# Shaping a nanobody against a YafQ family toxin

The starting design is a 120-residue nanobody that lays its CDR3 loop along a strand of its target, while its framework and CDR2 rest against a helical face. The target is a bacterial YafQ family toxin from a type II toxin-antitoxin system. Every structure and outcome here is computed, not measured.

Target sequence: MYKIKILKGYKKQYKKLSVDNQMLVDNIVQKLANNERLEEKYQDHKLKGEYKDFRECHIKPDLLLVYQKQENLLILTCVSVGSHSDLFG

Starting nanobody: QWQLVESGGGLVQAGGSLRLSCTASGFTLSDYHVAWYRQTAGNEREWVAFIRSDGSAYYAKSVKGRFTISRDNAKNTVYLQMNSLKPEDTAVYYCATKRFRGDTLEPYHWGQGTPVTVSS

The two are predicted to dock like this:
């Protein structure tokens, strides 16, 4: 079980989501914190370039979760959540 | 010491009603937001209804107008009143708690689930 940290940016972005999207995101965050494997449809993968220490998954085609897992510390950090343009745009 | 127990499930005919209960022991449920989820075999859990600690209630589209979530803080319990049940509502129903503490999200407390079968 990973301890779940949330960054200020994530918290702000999360509050803007609909309740339906919040519940979808929460389900995935809990799976990740329990070290459960995500289904293929979520396209969980490492980011590249300046974000290479982070992972991204697609909760919906335009609802992305960016996170970091530190296995040695058992910390899951929720970095950002939202549309591609909200996160990278 | 923390326990979350669902009850009230069973077999019911389509069009019928059930009331599920989610009772906490070892902690004060009124401090938490509470969600009901359901799960069918081979599928992920899906959220059904959500009630904030302040009592604000929200529903998934598939159950809106048929299900009502409520809380009774004196009994340390959250309820899901399910009316106009359909065979599609057949699932194991789970309640889960949610609370943010500063820059952390507390792990969910989950119950063991209560099975609901809606026959046609």
């Amino acid at each position: 079980m990973y301890k779940i940290k949330i960054l200020k940016g994530y918290k702000k972005q999360y509050k803007k989501l609909s309740v339906d999207n919040q519940m979808l995101v929460d389900n995935i965050v809990q799976k990740l914190a329990n070290n459960e494997r995500l289904e293929e449809k979520y396209q969980d993968h490492k980011l590249k370039g300046e974000y290479k220490d982070f992972r991204e998954c697609h909760i919906k085609p335009d609802l992305l979760l960016v996170y970091q897992k530190q296995e040695n510390l058992l910390i899951l950090t929720c970095v950002s959540v939202g549309s591609h343009s909200d996160l990278f745009g | 010491q923390w326990q979350l127990v669902e009850s009230g499930g069973g077999l019911v005919q389509a069009g019928g009603s059930l009331r599920l209960s989610c009772t906490a022991s070892g902690f004060t449920l009124s401090d938490y937001h509470v969600a009901w989820y359901r799960q069918t075999a081979g599928n992920e859990r899906e959220w059904v209804a959500f009630i904030r600690s302040d009592g604000s209630a929200y529903y998934a589209k598939s159950v809106k107008g048929r299900f009502t979530i409520s809380r009774d803080n004196a009994k340390n319990t959250v309820y899901l009143q399910m009316n106009s049940l359909k065979p599609e509502d057949t699932a194991v129903y789970y309640c889960a708690t949610k609370r943010f503490r500063g820059d952390t999200l507390e792990p969910y407390h989950w119950g063991q689930g209560t099975p609901v079968t809606v026959s046609s």

Numbering runs sequentially along each chain, with no antibody scheme. The nanobody's Tyr37, Trp47 and Phe50 gather around target Met23, and its Glu44 forms a salt bridge with target Lys31. In CDR3, Asp103 and Leu105 make backbone hydrogen bonds with target Ile6 and Ile4, respectively.

Each mutant is made from, and compared with, the best design so far, called the baseline. Replacements are always in the nanobody.

## CDR3 and the target strand

What do K98S and D103S do together?

Prediction: They are expected to reduce affinity. The nanobody's Lys98 hydrogen-bonds to target Tyr14 and forms a salt bridge with target Asp26, while serine does neither. Ser103 keeps the backbone bond to target Ile6 but gives up a salt bridge with target Lys5. Either lost charge pair could contribute.

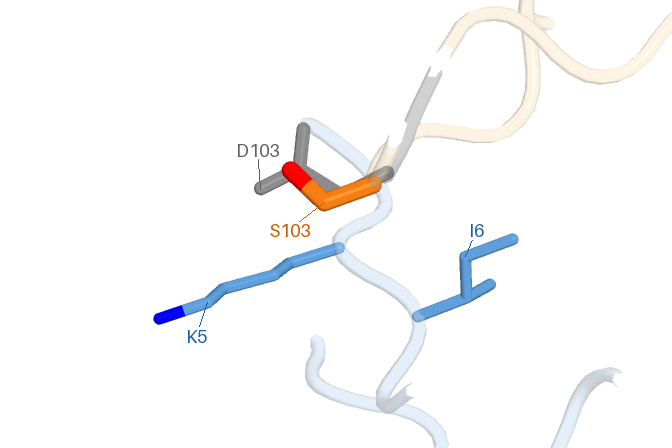
D103S beside target Lys5 and Ile6, with the old side chain gray, the new one orange and target residues blue. Dashes in these pictures mark polar contacts in a single prediction; a bond that most other predictions lack is treated as absent in the text.

How does a mutant with T104Y and P107L fare?

Prediction: This pair is expected to enhance affinity, and both replacements enter the baseline. Thr104 only grazes the strand, whereas Tyr104 lies against target Lys3, Ile4 and Lys5. Pro107 has no lasting contact, but Leu107 settles against target Ile4, Asp26, Val29 and Gln30. The added packing seems to outweigh a lost hydrogen bond between nanobody Tyr108 and target Asp26.

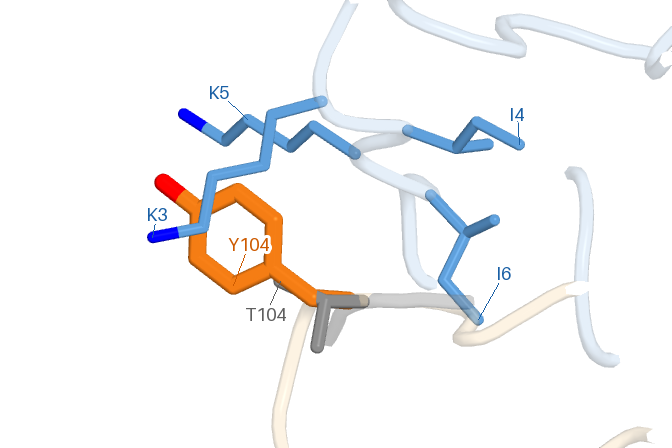
T104Y alongside target Lys3, Ile4, Lys5 and Ile6.

## Aromatic residues facing the helices

What happens with Y58F and F100R?

Prediction: The expected effect is reduced affinity. Either ring at position 58 touches target Val19. Phe100, however, contacts target Ile6, Lys11 and Tyr14, and arginine keeps only the Ile6 packing. It also brings positive charge near target Lys11 and Lys15, so repulsion may add to the cost.

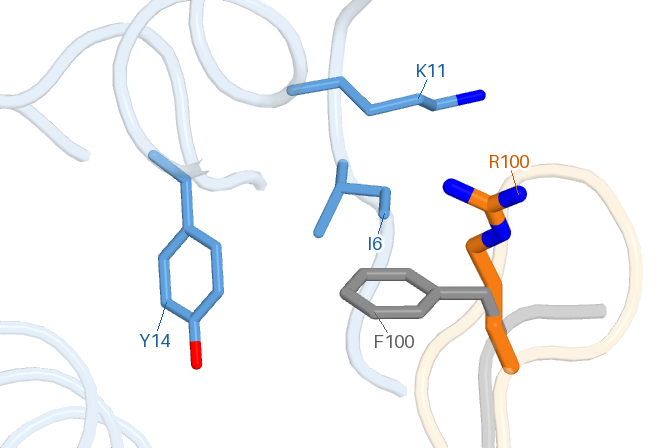
F100R with target Ile6, Lys11 and Tyr14.

And Y58R combined with Y108M?

Prediction: This mutant is expected to reduce affinity. Arg58 meets target Val19 as tyrosine does, and position 108 only brushes target Gln30 either way. The contacts leave the decline unexplained.

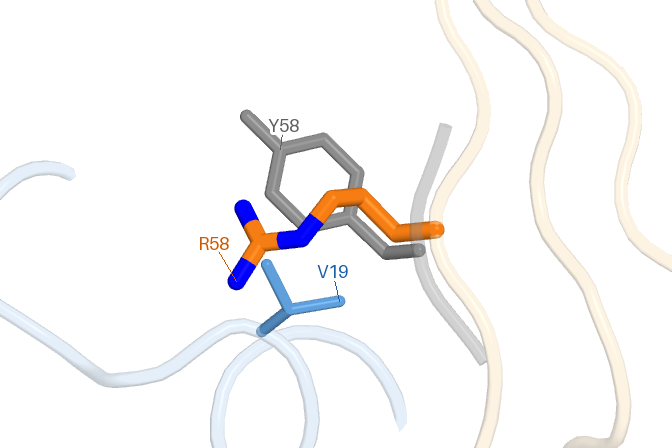
Y58R next to target Val19.

## Along CDR3 and across to CDR2

What follows from K98W and D103W?

Prediction: A large reduction in affinity is expected. In the baseline, Lys98 bonds with target Tyr14 and Asp26, and the Asp103 backbone pairs with target Ile6. The mutant cannot be placed reliably on the toxin, so its contacts are unknown. Two bulky rings may be hard to accommodate, and tryptophan cannot form a salt bridge.

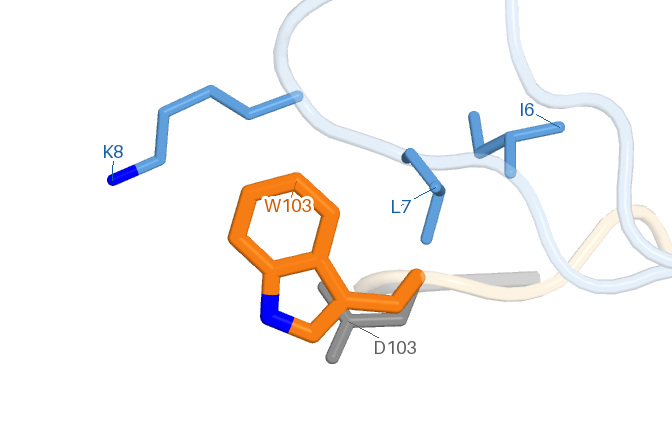
D103W with target Ile6, Leu7 and Lys8.

How do L107K and Y108H compare with the baseline?

Prediction: Together they are expected to reduce affinity. Lys107 abandons leucine's place against target Ile4, Asp26, Val29 and Gln30, and merely skims target Met1. His108 meets target Gln30 more fully than tyrosine does, apparently too little to offset the lost hydrophobic packing.

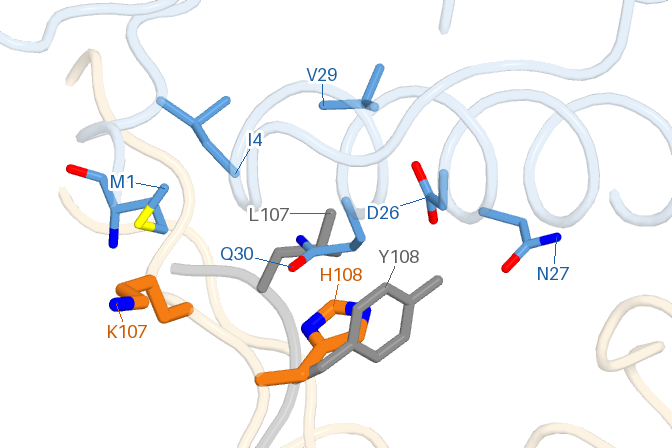
L107K and Y108H amid target Met1, Ile4, Asp26, Val29 and Gln30.

What about F50H with G102K?

Prediction: These replacements are expected to reduce affinity sharply. His50 still touches target Met23, and position 102 stays in marginal contact with target Lys11. Elsewhere, nanobody Trp47 loses its hydrogen bond to target Asp20, while Trp110 gains contact with target Gln30. A more polar ring beside methionine, or a lysine near another lysine, could be responsible.

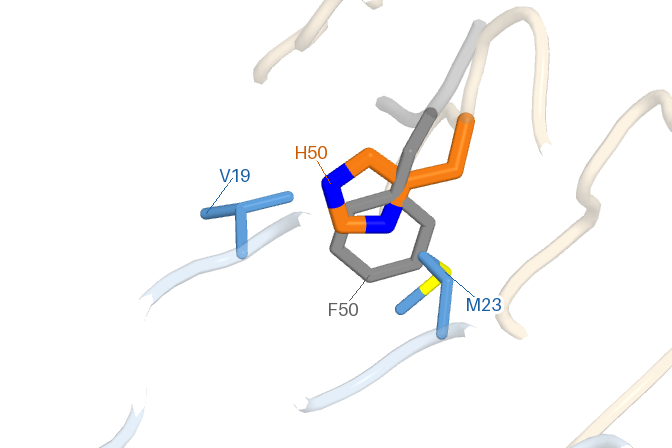
F50H near target Val19 and Met23.

Where do L105N and Y108L lead?

Prediction: Affinity is expected to be reduced. Asn105 preserves both the backbone bond and the packing with target Ile4, but Leu108 loses tyrosine's faint contact with target Gln30. Nanobody Leu107 slips off target Val29, although Lys98 and Trp110 gain packing against target Asp26 and Gln30, respectively. Polar asparagine may be a poorer neighbour for isoleucine.

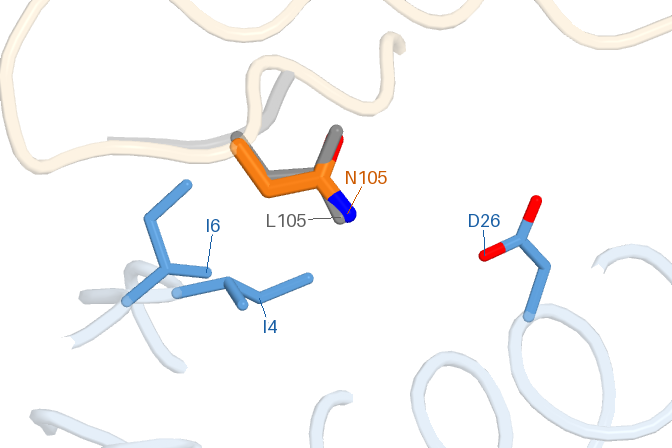
L105N with target Ile4, Ile6 and Asp26.

What is the effect of K98Y plus L107N?

Prediction: The combination is expected to reduce affinity. Tyr98 loses lysine's bonds to target Tyr14 and Asp26, making only glancing contact with Met23 and Asp26. Asn107 leaves leucine's patch to touch target Met1 and hydrogen-bond to the backbone of target Tyr2. That new bond appears insufficient compensation.

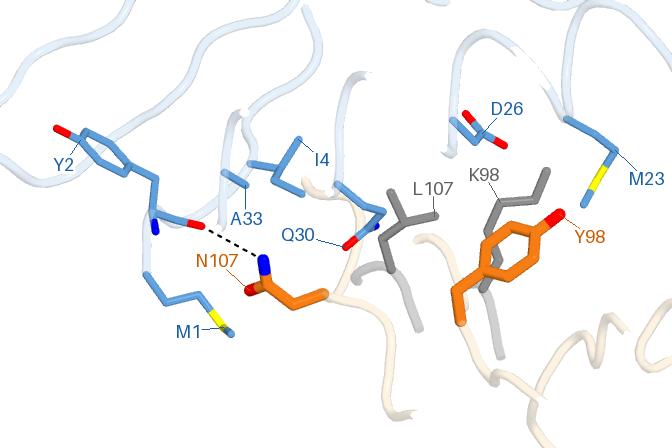
K98Y and L107N with target residues including Met1, Tyr2, Met23 and Asp26.

How does the interface respond to F100L and L107W?

Prediction: Reduced affinity is the expected result. Leu100 retains target Ile6 and Lys11 but loses Tyr14. Trp107 keeps target Asp26 and Gln30 while losing Ile4 and Val29. Both positions remain hydrophobic, which suggests that shape matters too.

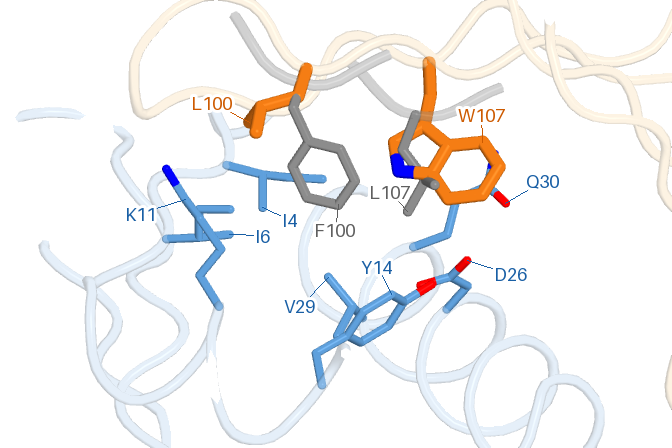
F100L and L107W among target Ile4, Ile6, Lys11, Tyr14, Asp26, Val29 and Gln30.

## CDR1 and CDR2

What comes of V34M and S53K?

Prediction: They are expected to enhance affinity, and both are carried forward. Neither position has a steady contact with the toxin, before or after. In the framework, Glu44 gains packing against target Lys31, and Arg45 gains a backbone hydrogen bond to target Asn27. An indirect adjustment of the fit is plausible, but neither replacement can be credited alone.

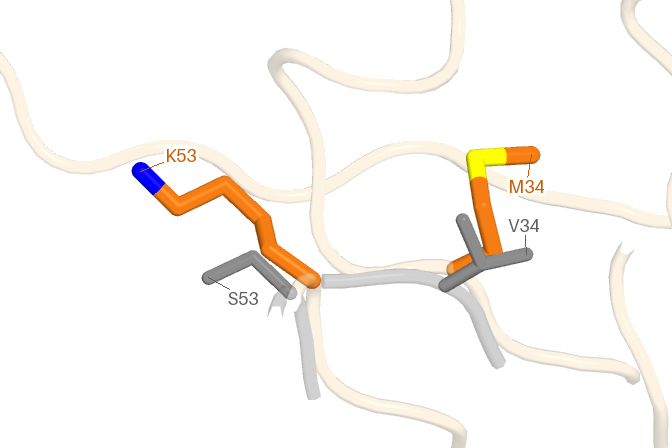
V34M and S53K, with no target residue close enough to draw.

## The strand pairing and its surroundings

What if K98W is paired with L105Y?

Prediction: This mutant is expected to reduce affinity greatly. Tyr105 keeps leucine's interactions with target Ile4, adds packing against Ile6 and Asp26, and hydrogen-bonds to Asp26. Trp98 touches target Met23 but forfeits lysine's bonds to Tyr14 and Asp26. Nanobody Leu107 also loses target Ile4, while Glu44 gains a salt bridge with target Lys41. The added contacts seemingly cannot replace those surrendered.

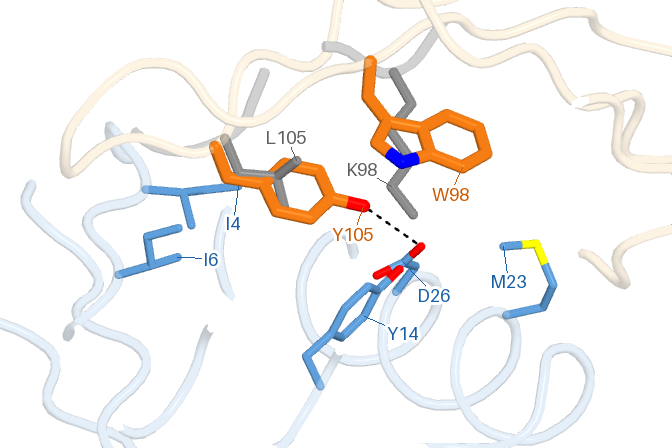
K98W and L105Y with target Ile4, Ile6, Tyr14, Met23 and Asp26.

How do Y104R and L105I fare?

Prediction: The two are expected to reduce affinity. Ile105 maintains the backbone bond and packing with target Ile4 and also reaches Ile6. Arg104 gives up tyrosine's packing along target Lys3, Ile4 and Lys5 and sets a positive charge near Lys3, making it the likelier cause.

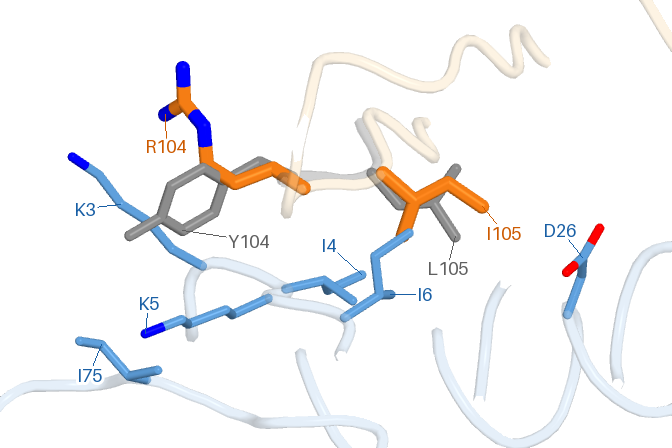
Y104R and L105I beside target Lys3, Ile4, Lys5 and Ile6.

What do Y58W and Y108D bring?

Prediction: Enhanced affinity is expected, and both join the baseline. Trp58 rests on target Val19 as tyrosine does, while Asp108 lets go of target Gln30. Nanobody Glu44 gains a salt bridge with target Lys41. That bridge or the broader ring may help, though the contacts at the replaced positions offer no clear explanation.

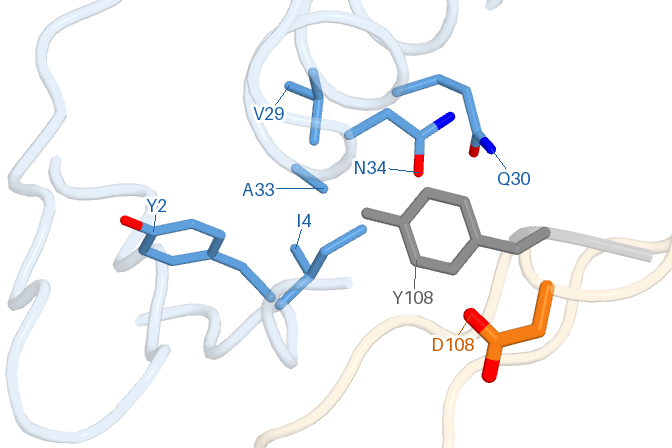
Y108D with target Tyr2, Ile4, Val29, Gln30, Ala33 and Asn34.

What happens with F100W and L105T?

Prediction: They are expected to reduce affinity substantially. In the baseline, Phe100 lies against target Ile6 and Tyr14, and Leu105 pairs with target Ile4. No dependable bound arrangement emerges for the mutant. Enlarging one side chain while making the other smaller and more polar may disturb the loop's fit.

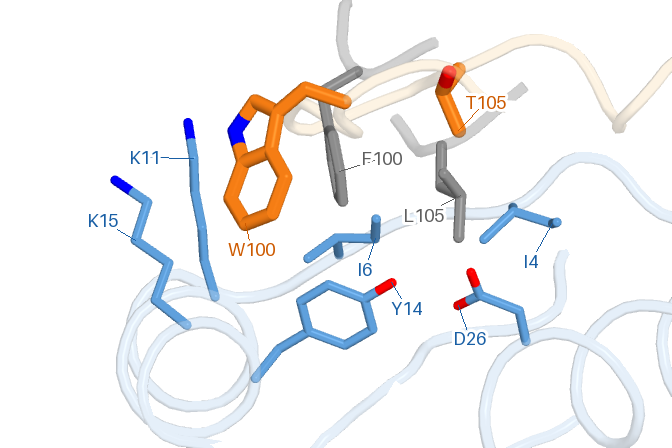
F100W and L105T with target Ile4, Ile6, Lys11, Tyr14, Lys15 and Asp26.

And L105Y together with L107I?

Prediction: A steep reduction in affinity is expected. Both baseline leucines touch target Ile4, and Leu107 also has packing and a backbone hydrogen bond with target Gln30. The mutant's placement is too uncertain to tell which contacts survive. Both mutants carrying Tyr105 fare very poorly, but neither isolates it.

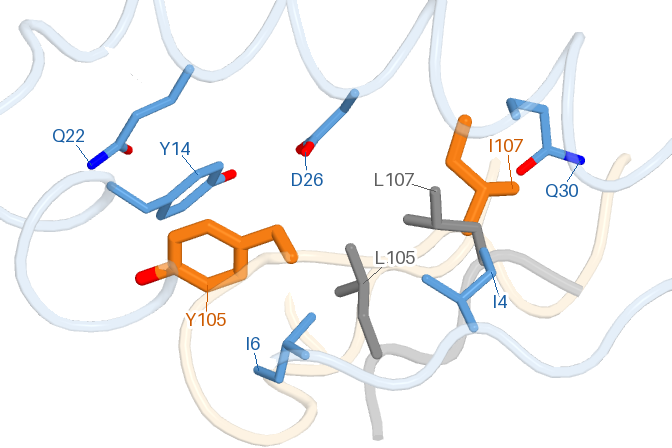
L105Y and L107I laid onto the baseline's pose, with target Ile4, Ile6, Tyr14, Gln22, Asp26 and Gln30.

## The whole interface

The best design carries V34M, S53K, Y58W, T104Y, P107L and Y108D. Together they are expected to enhance affinity greatly over the start, and the interface is modelled with confidence.

Final nanobody: QWQLVESGGGLVQAGGSLRLSCTASGFTLSDYHMAWYRQTAGNEREWVAFIRKDGSAWYAKSVKGRFTISRDNAKNTVYLQMNSLKPEDTAVYYCATKRFRGDYLELDHWGQGTPVTVSS

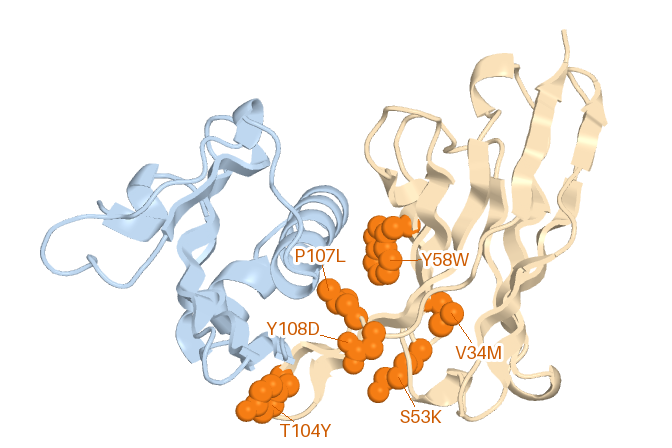
The final complex, with the target pale blue, the nanobody pale orange and side chains that differ from the start as orange spheres.

Because the replacements come in pairs, preferences at single positions are inferences. Along the target strand, the predictions favor backbone pairing through nanobody positions 103 and 105, a tyrosine at 104, and leucines at 105 and 107 against target Ile4. They also favor Lys98 for target Asp26 and Tyr14, and Phe100 against target Ile6 and Tyr14.

On the helical face, the favored design keeps aromatic Tyr37, Trp47 and Phe50 around target Met23, Trp58 on target Val19, and acidic Glu44 paired with target Lys31 and Lys41. Position 108 need not touch the toxin.

The predictions disfavor removing Lys98, adding positive charge at 100, 102 or 104 near the target's lysines, and putting polar or bulky aromatic side chains in place of the leucines at 105 and 107.